A phenylalanine lay exposed on a strand of our target, a bacterial DUF2393 domain-containing protein, with a strip of greasy side chains beside it and polar ones around the edges. Against that surface sat a helical minibinder of 75 residues. Nothing here was measured: every structure and every outcome was a prediction.

The target had this sequence: MKIFIILLILGAGGYYGYQEFLDTSGTVKITGNIQVSQQGNFNINAPQLGPDLYMATISGTAKNTTNKPLKNVFIKYKVAGTGTSAIIFDLGPQQQMNFTTIGVQTQSKNPPFFLDNVLFEESN

The binder began as: DDELRLRLEEARDTFEEAARNAPGNERARRVDERAVRELARLLRLVDRGEIDPREAQRRFREIYQEYQQRQAAAQ

Predicted structure:
Amino acid sequence: MKIFIILLILGAGGYYGYQEFLDTSGTVKITGNIQVSQQGNFNINAPQLGPDLYMATISGTAKNTTNKPLKNVFIKYKVAGTGTSAIIFDLGPQQQMNFTTIGVQTQSKNPPFFLDNVLFEESN
Amino acid sequence: DDELRLRLEEARDTFEEAARNAPGNERARRVDERAVRELARLLRLVDRGEIDPREAQRRFREIYQEYQQRQAAAQ
């Protein structure tokens, strides 16, 4: 029963969490969705003695919209007030790459999140 | 060189925050802590000027790639 409900929540959360963002310079276009799963060794026959814990990650795509190669691309999100990032070391001209951020623990099944910043360098 | 130092600091801080938030998985926490130590060591080499910036960039990439592999194995 709980596993079925968790799968439904994950699907709905991922769909409704979809976001599109273009950095302030117009250089990198980010899309991202949140994925939330229950933490660790959940066992329905041995109830947890503390608050439920969830692991959240942001997955999506980053596209270099220019003809200049980029390096050290940091995709920075806030998830329930906690900062997290994904790093793309090389993002060539017009290249799109997938990313997944470092996981964030949260007590919320549906933590608020937003794209905080996109940092990058031009490769020369 | 200053740009690379800032990126190494940002990465270290990100892994440090992940470790402090203590996932319910001890293996995953140890992987985060290892990444913090490796980045801190690399950052010290950069601060002292003891490593060529290109080599530092290469090691930075290796640390992150190894981190991703270790995290996948710890799940």
């Amino acid at each position: 029963m709980k596993i079925f409900i968790i799968l439904l929540i994950l699907g709905a959360g991922g769909y409704y969490g979809y976001q599109e963002f273009l950095d302030t310079s117009g250089t990198v276009k980010i899309t991202g969705n949140i994925q939330v799963s229950q933490q660790g060794n959940f066992n329905i026959n041995a109830p947890q003695l503390g608050p439920d814990l969830y692991m959240a990650t942001i997955s999506g795509t980053a596209k270099n919209t220019t003809n200049k190669p980029l390096k050290n691309v940091f995709i920075k999100y806030k998830v329930a007030g906690t900062g997290t990032s994904a790093i793309i070391f090389d993002l060539g001209p017009q290249q799109q790459m997938n990313f997944t951020t470092i996981g964030v623990q949260t007590q919320s099944k549906n933590p608020p999140f937003f794209l905080d910043n996109v940092l990058f360098e031009e490769s020369n | 060189d200053d740009e690379l130092r800032l990126r190494l600091e940002e990465a270290r801080d990100t892994f440090e925050e992940a470790a402090r938030n203590a996932p319910g998985n001890e293996r995953a926490r140890r992987v985060d802590e290892r990444a913090v130590r490796e980045l801190a060591r690399l950052l010290r080499l950069v601060d002292r000027g003891e490593i060529d910036p290109r080599e530092a960039q290469r090691r930075f990439r290796e640390i992150y790639q190894e981190y991703q592999q270790r995290q996948a194995a710890a799940q």

The phenylalanine was target F74. The binder's first helix ran across it toward target I102, while its third helix covered target I87 and F89. Every swap was made in the binder, and each mutant was compared with the parent sequence, meaning the best design up to that point.

We began with N21T/Y64M, which was predicted to destabilize the complex greatly. In the parent, the backbone of N21, at the end of the first helix, hydrogen-bonded to target Q105. Y64, on the third helix, rested against target I87 and F89 and hydrogen-bonded to the I87 backbone. The mutant had no reliable pose. A flexible methionine may have been a poor substitute for a ring, but either swap could have been responsible.

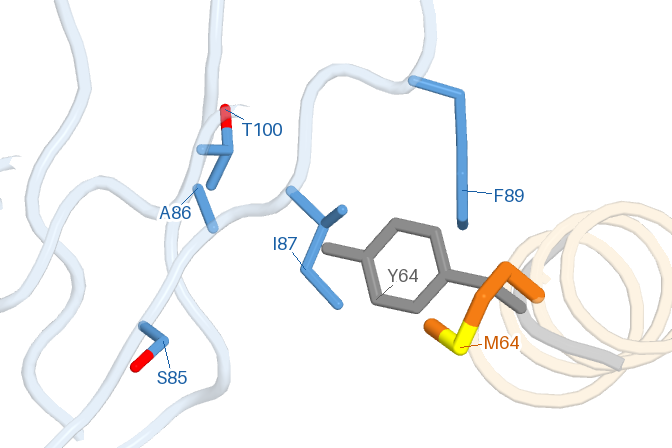
Y64M laid onto the parent's pose near target I87 and F89, with the old side chain gray, the new one orange and target residues blue. Each close-up shows one of several predicted models, with close polar atoms joined by dashes; the discussion ignores those that don't recur across predictions.

Q57E, too, was predicted to destabilize the complex severely. On the third helix, Q57 had hydrogen-bonded to target N72, and with glutamate no convincing docking emerged. The two side chains are nearly the same shape, so the likely trouble was losing a hydrogen-bond donor, or placing a negative charge near target E121.

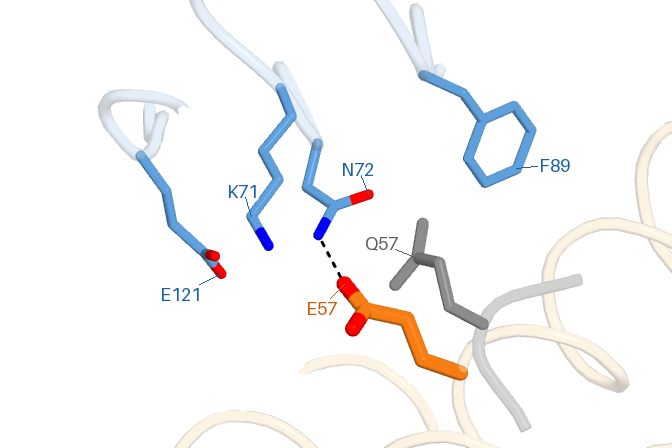
Q57E among target K71, N72, F89 and E121.

With A22Y/G24L, predicted stability hardly moved. Both swaps sat in the loop after the first helix. A22 had made a backbone hydrogen bond to target Q105; the tyrosine leaned on that residue and bonded to the backbone of target G103. Leucine reached target L53, where glycine had only grazed the surface. Other contacts shifted along the helix, but the additions brought no net gain, and the parent stayed.

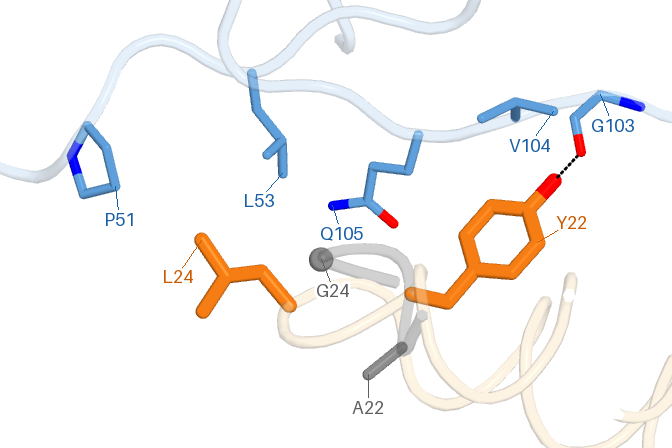
A22Y/G24L near target L53, G103 and Q105, with the old binder laid onto the new pose.

For R61I, the prediction was a sharply destabilized complex. This third-helix arginine had done two jobs, lying against target F89 and forming a salt bridge with target D90. The mutant could not be placed with confidence. Isoleucine is greasy but short and uncharged, which suggested that reach and positive charge mattered here.

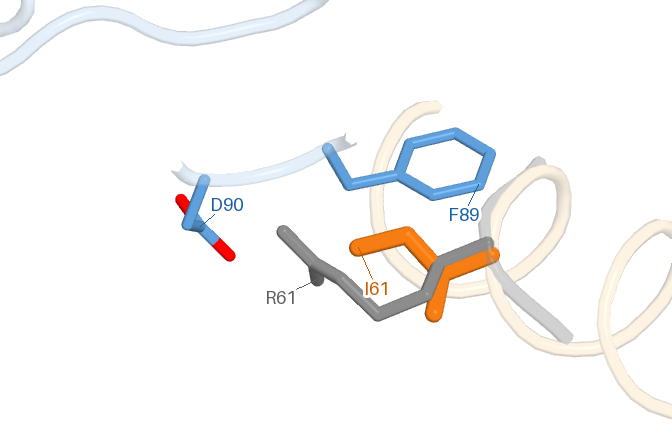
R61I laid onto the parent's pose beside target F89 and D90.

A11N was predicted to destabilize the complex heavily. A11, on the first helix, had sat directly against target F74, and asparagine left no dependable pose. Presumably a larger, polar group fitted badly where a methyl had met the ring.

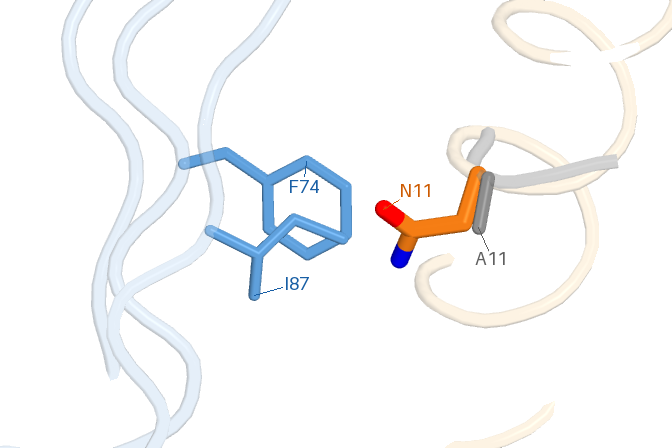
A11N laid onto the parent's pose near target F74 and I87.

Next came R7Q/A22S, predicted to destabilize the complex. On the first helix, R7 had touched target F74 and formed a salt bridge with target E121. Glutamine kept the ring contact and hydrogen-bonded to target N72 and E121. In the loop, serine lost the backbone bond to target Q105. The new hydrogen bonds apparently did not cover the losses, though the cost could not be assigned to one swap.

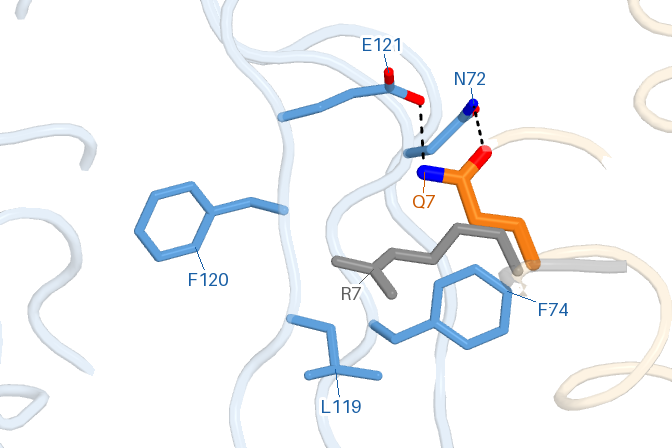
R7Q near target N72, F74 and E121.

E17T left the complex about as stable as before in the prediction. This first-helix glutamate had lain against target T82 and G83 and hydrogen-bonded to the G83 backbone. Threonine scarcely reached either, so those contacts seemed dispensable. The parent was retained.

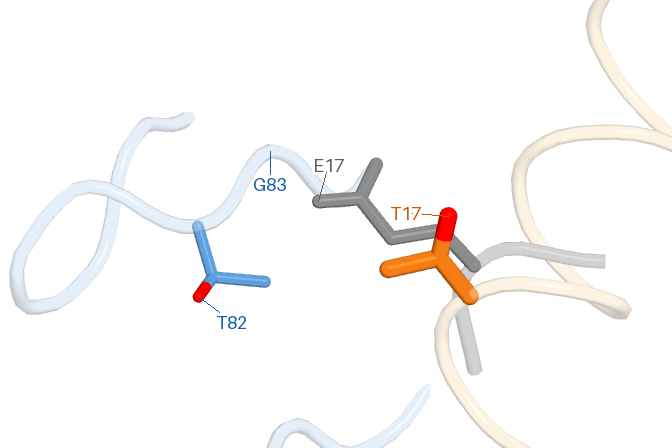
E17T beside target T82 and G83.

R7L/Y64H was predicted to stabilize the complex, and it became the parent sequence. Leucine gave up the salt bridge to target E121 and nestled against target N72, F74 and I87. Histidine kept a ring on target I87 and F89, without tyrosine's backbone hydrogen bond. Meanwhile, binder T14 gained contact with target S85, and binder F60 lost touch with F74. Better nonpolar packing at position 7 was a plausible explanation, but the two swaps shared the credit.

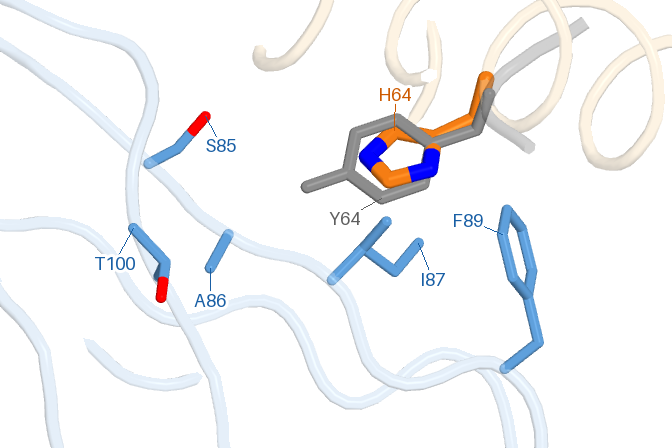
Y64H near target S85, I87 and F89.

E10M/Y67Q was then predicted to destabilize the complex. In the new parent, E10 on the first helix touched target F74 and formed a salt bridge with target K76. Methionine exchanged that bridge for contact with target L119. On the third helix, Y67 had covered target I102, which glutamine only brushed. Uncovering that greasy side chain may have been costly, although position 67 was not tested alone.

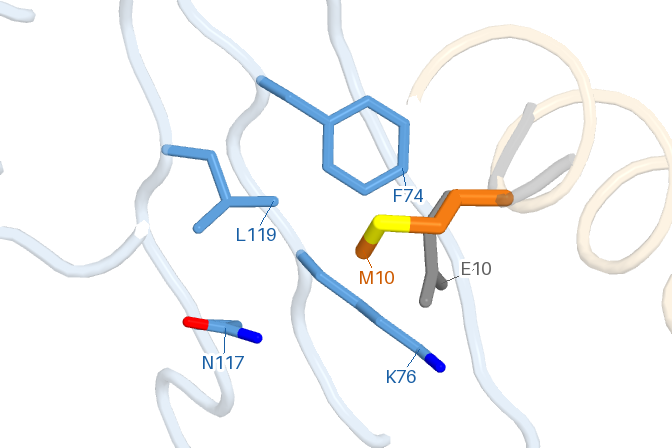
E10M near target F74, K76 and L119.

A large predicted destabilization followed T14Q/I51V. Midway along the first helix, T14 had fitted against target T84 and S85 and hydrogen-bonded to S85. The longer glutamine still touched both, but bonded to the backbone of target G83 instead. Position 51, in a loop, made no lasting target contact with either side chain. That pointed toward position 14, without excluding an effect on the binder's own fold.

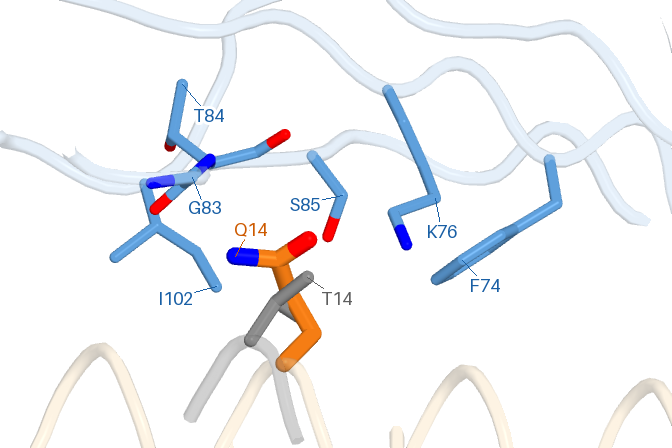
T14Q near target G83, T84 and S85.

T14W/H64V was predicted to destabilize the complex drastically. No trustworthy pose remained to replace the contacts of T14 with target T84 and S85, or of H64 with target I87 and F89. Tryptophan may have been too bulky for the threonine's place, and valine too short to stand in for a ring.

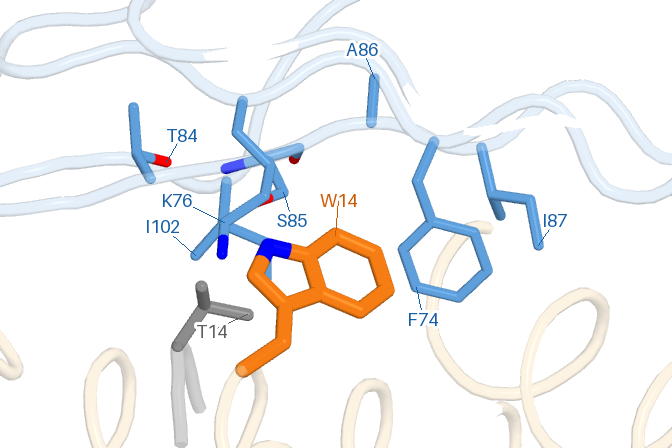
T14W laid onto the parent's pose near target K76, T84 and S85.

P23T was predicted to stabilize the complex and was carried forward. Proline and threonine alike only skimmed target Q105, so the contacts did not explain the gain. Removing proline's backbone constraint may have let the loop settle differently.

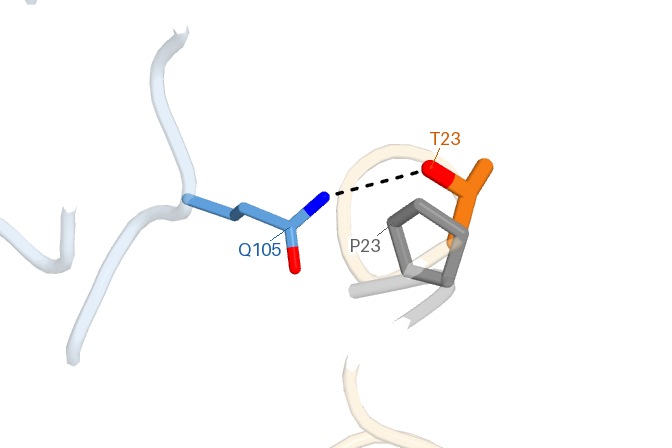
P23T beside target Q105.

Shortening a side chain with L7V was predicted to destabilize the complex. Valine held on to target F74 and picked up target L119, but lost leucine's contacts with target N72 and I87. New contacts from binder L4 and L6 did not compensate. This single swap suggested that leucine's reach was useful; valine is also less comfortable in a helix.

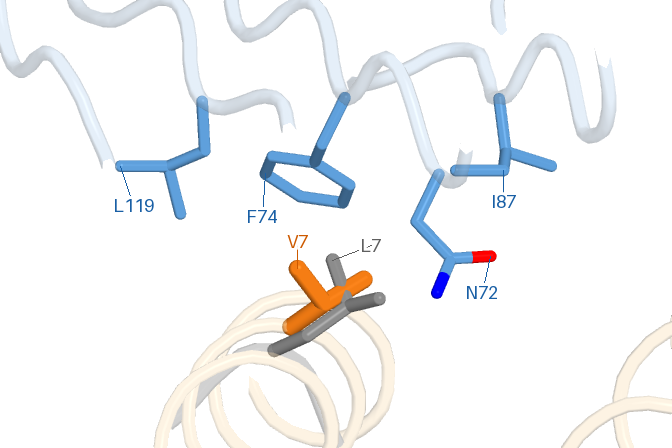
L7V among target N72, F74, I87 and L119.

E10D made no appreciable difference to predicted stability and was not kept. Aspartate still touched target F74 but lost the salt bridge to target K76, while small contacts appeared elsewhere. That bridge, it seemed, contributed little.

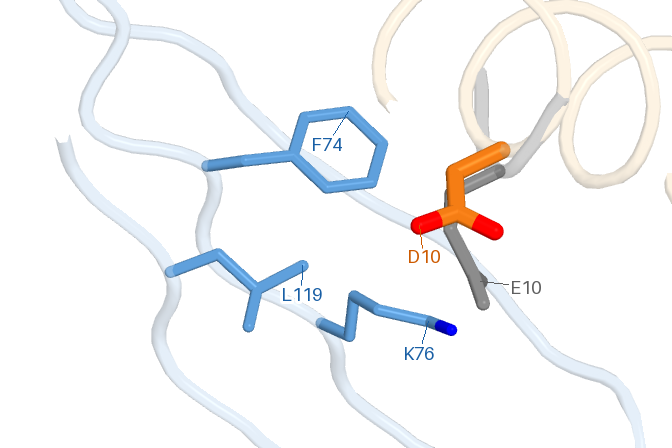
E10D near target F74, K76 and L119.

Q71N was predicted to stabilize the complex, so it joined the parent sequence. Neither side chain, late in the third helix, had a steady contact with the target. Binder N25, in the loop, did gain contact with target Q39, but how the swap helped was unclear.

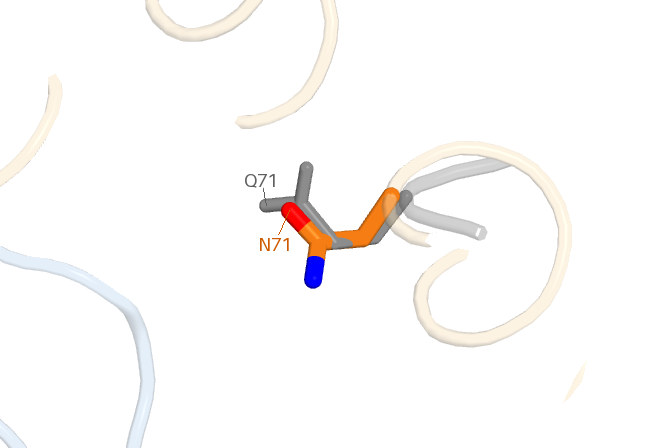
Q71N, with no target residue close enough to be drawn.

With F15L, the complex was predicted to be strongly destabilized. The first-helix phenylalanine had pressed on target I102, which leucine hardly reached. Binder T14 also lost its contact with target K76 and its hydrogen bond to target S85, and binder N21 came away from target T82. The large ring probably helped seat this whole stretch of helix.

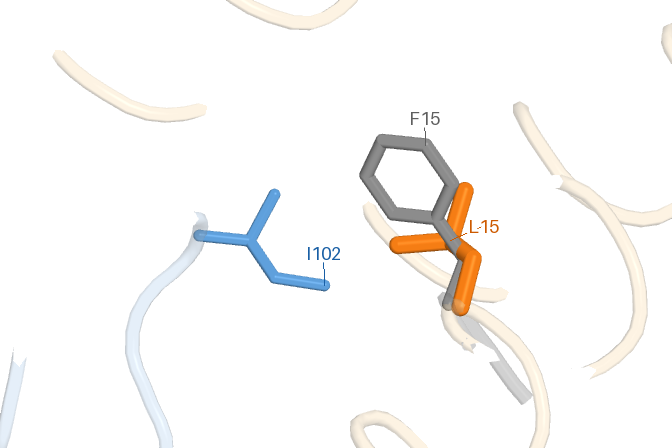
F15L beside target I102.

L8I/T14G also produced a large predicted destabilization. Position 8, on the first helix, had no consistent target contact before or after. Glycine gave up all that T14 had done at target K76, T84 and S85, and contacts from binder L7 and N21 fell away too. Glycine probably left a gap and loosened the helix, though L8I may have contributed.

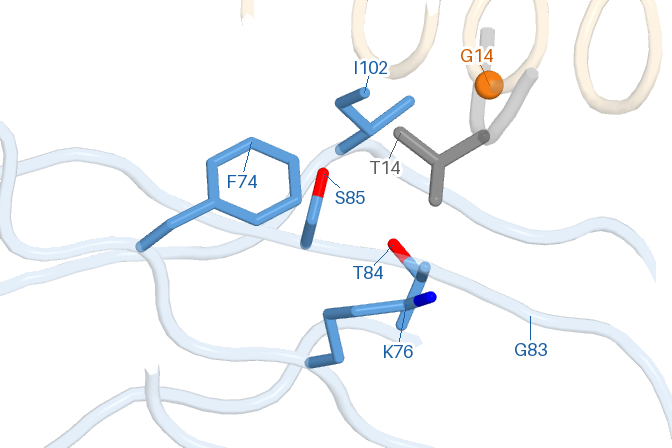
T14G near target K76, T84, S85 and I102.

E10L was predicted neither to stabilize nor to destabilize the complex noticeably, and the parent stood. Leucine touched target F74 just as glutamate had. Binder T14 gained target I102 while losing target K76 and its bond to S85, so that hydrogen bond alone was unlikely to explain threonine's value. Position 10 appeared to tolerate both acidic and greasy side chains.

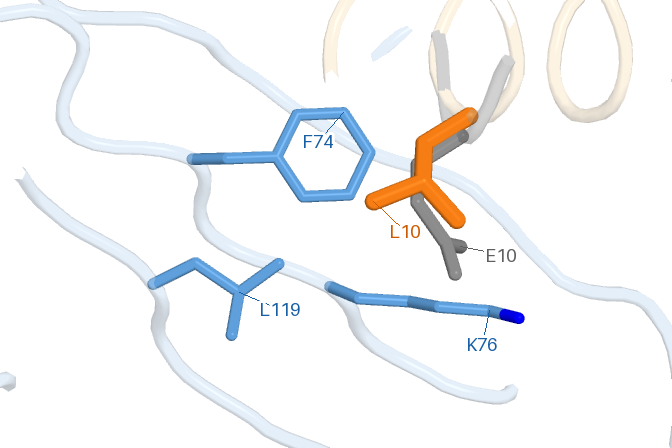
E10L near target F74, K76 and L119.

The best design therefore carried R7L/P23T/Y64H/Q71N. It had a confidently modelled interface and was predicted to form a far more stable complex than the starting binder.

Its sequence was: DDELRLLLEEARDTFEEAARNATGNERARRVDERAVRELARLLRLVDRGEIDPREAQRRFREIHQEYQQRNAAAQ

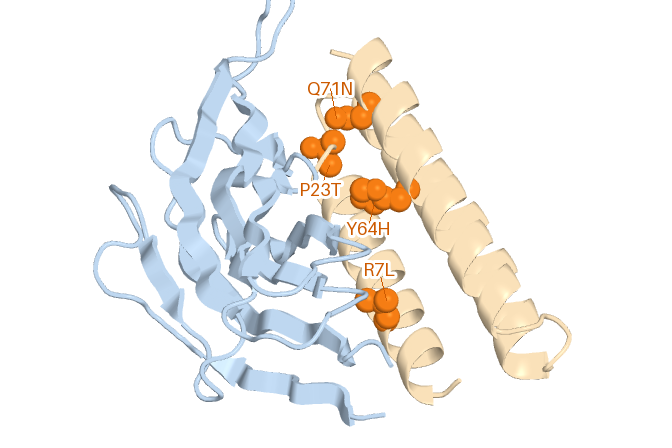
The final complex, with the target pale blue, the binder pale orange and the side chains that differ from the start as orange spheres.

So what did this target want? The predictions favored close nonpolar packing over its exposed strands: leucine at binder position 7 and a small alanine at 11 around target F74, and phenylalanine at 15 on target I102. They also favored a compact threonine at 14 and rings at 64 and 67, although those positions were only changed in pairs. F60 lay on target I87 and F89 but was never varied.

At the rim, the predictions favored a neutral glutamine at 57 for target N72 and an arginine at 61 for target F89 and D90. Positions 10 and 17 were forgiving, and threonine at 23 and asparagine at 71 helped for reasons the contacts left open. The things to avoid were shortening the side chains at 7 or 15, putting a larger polar group at 11, adding negative charge at 57, removing the arginine at 61 and, probably, making position 14 much bigger or smaller.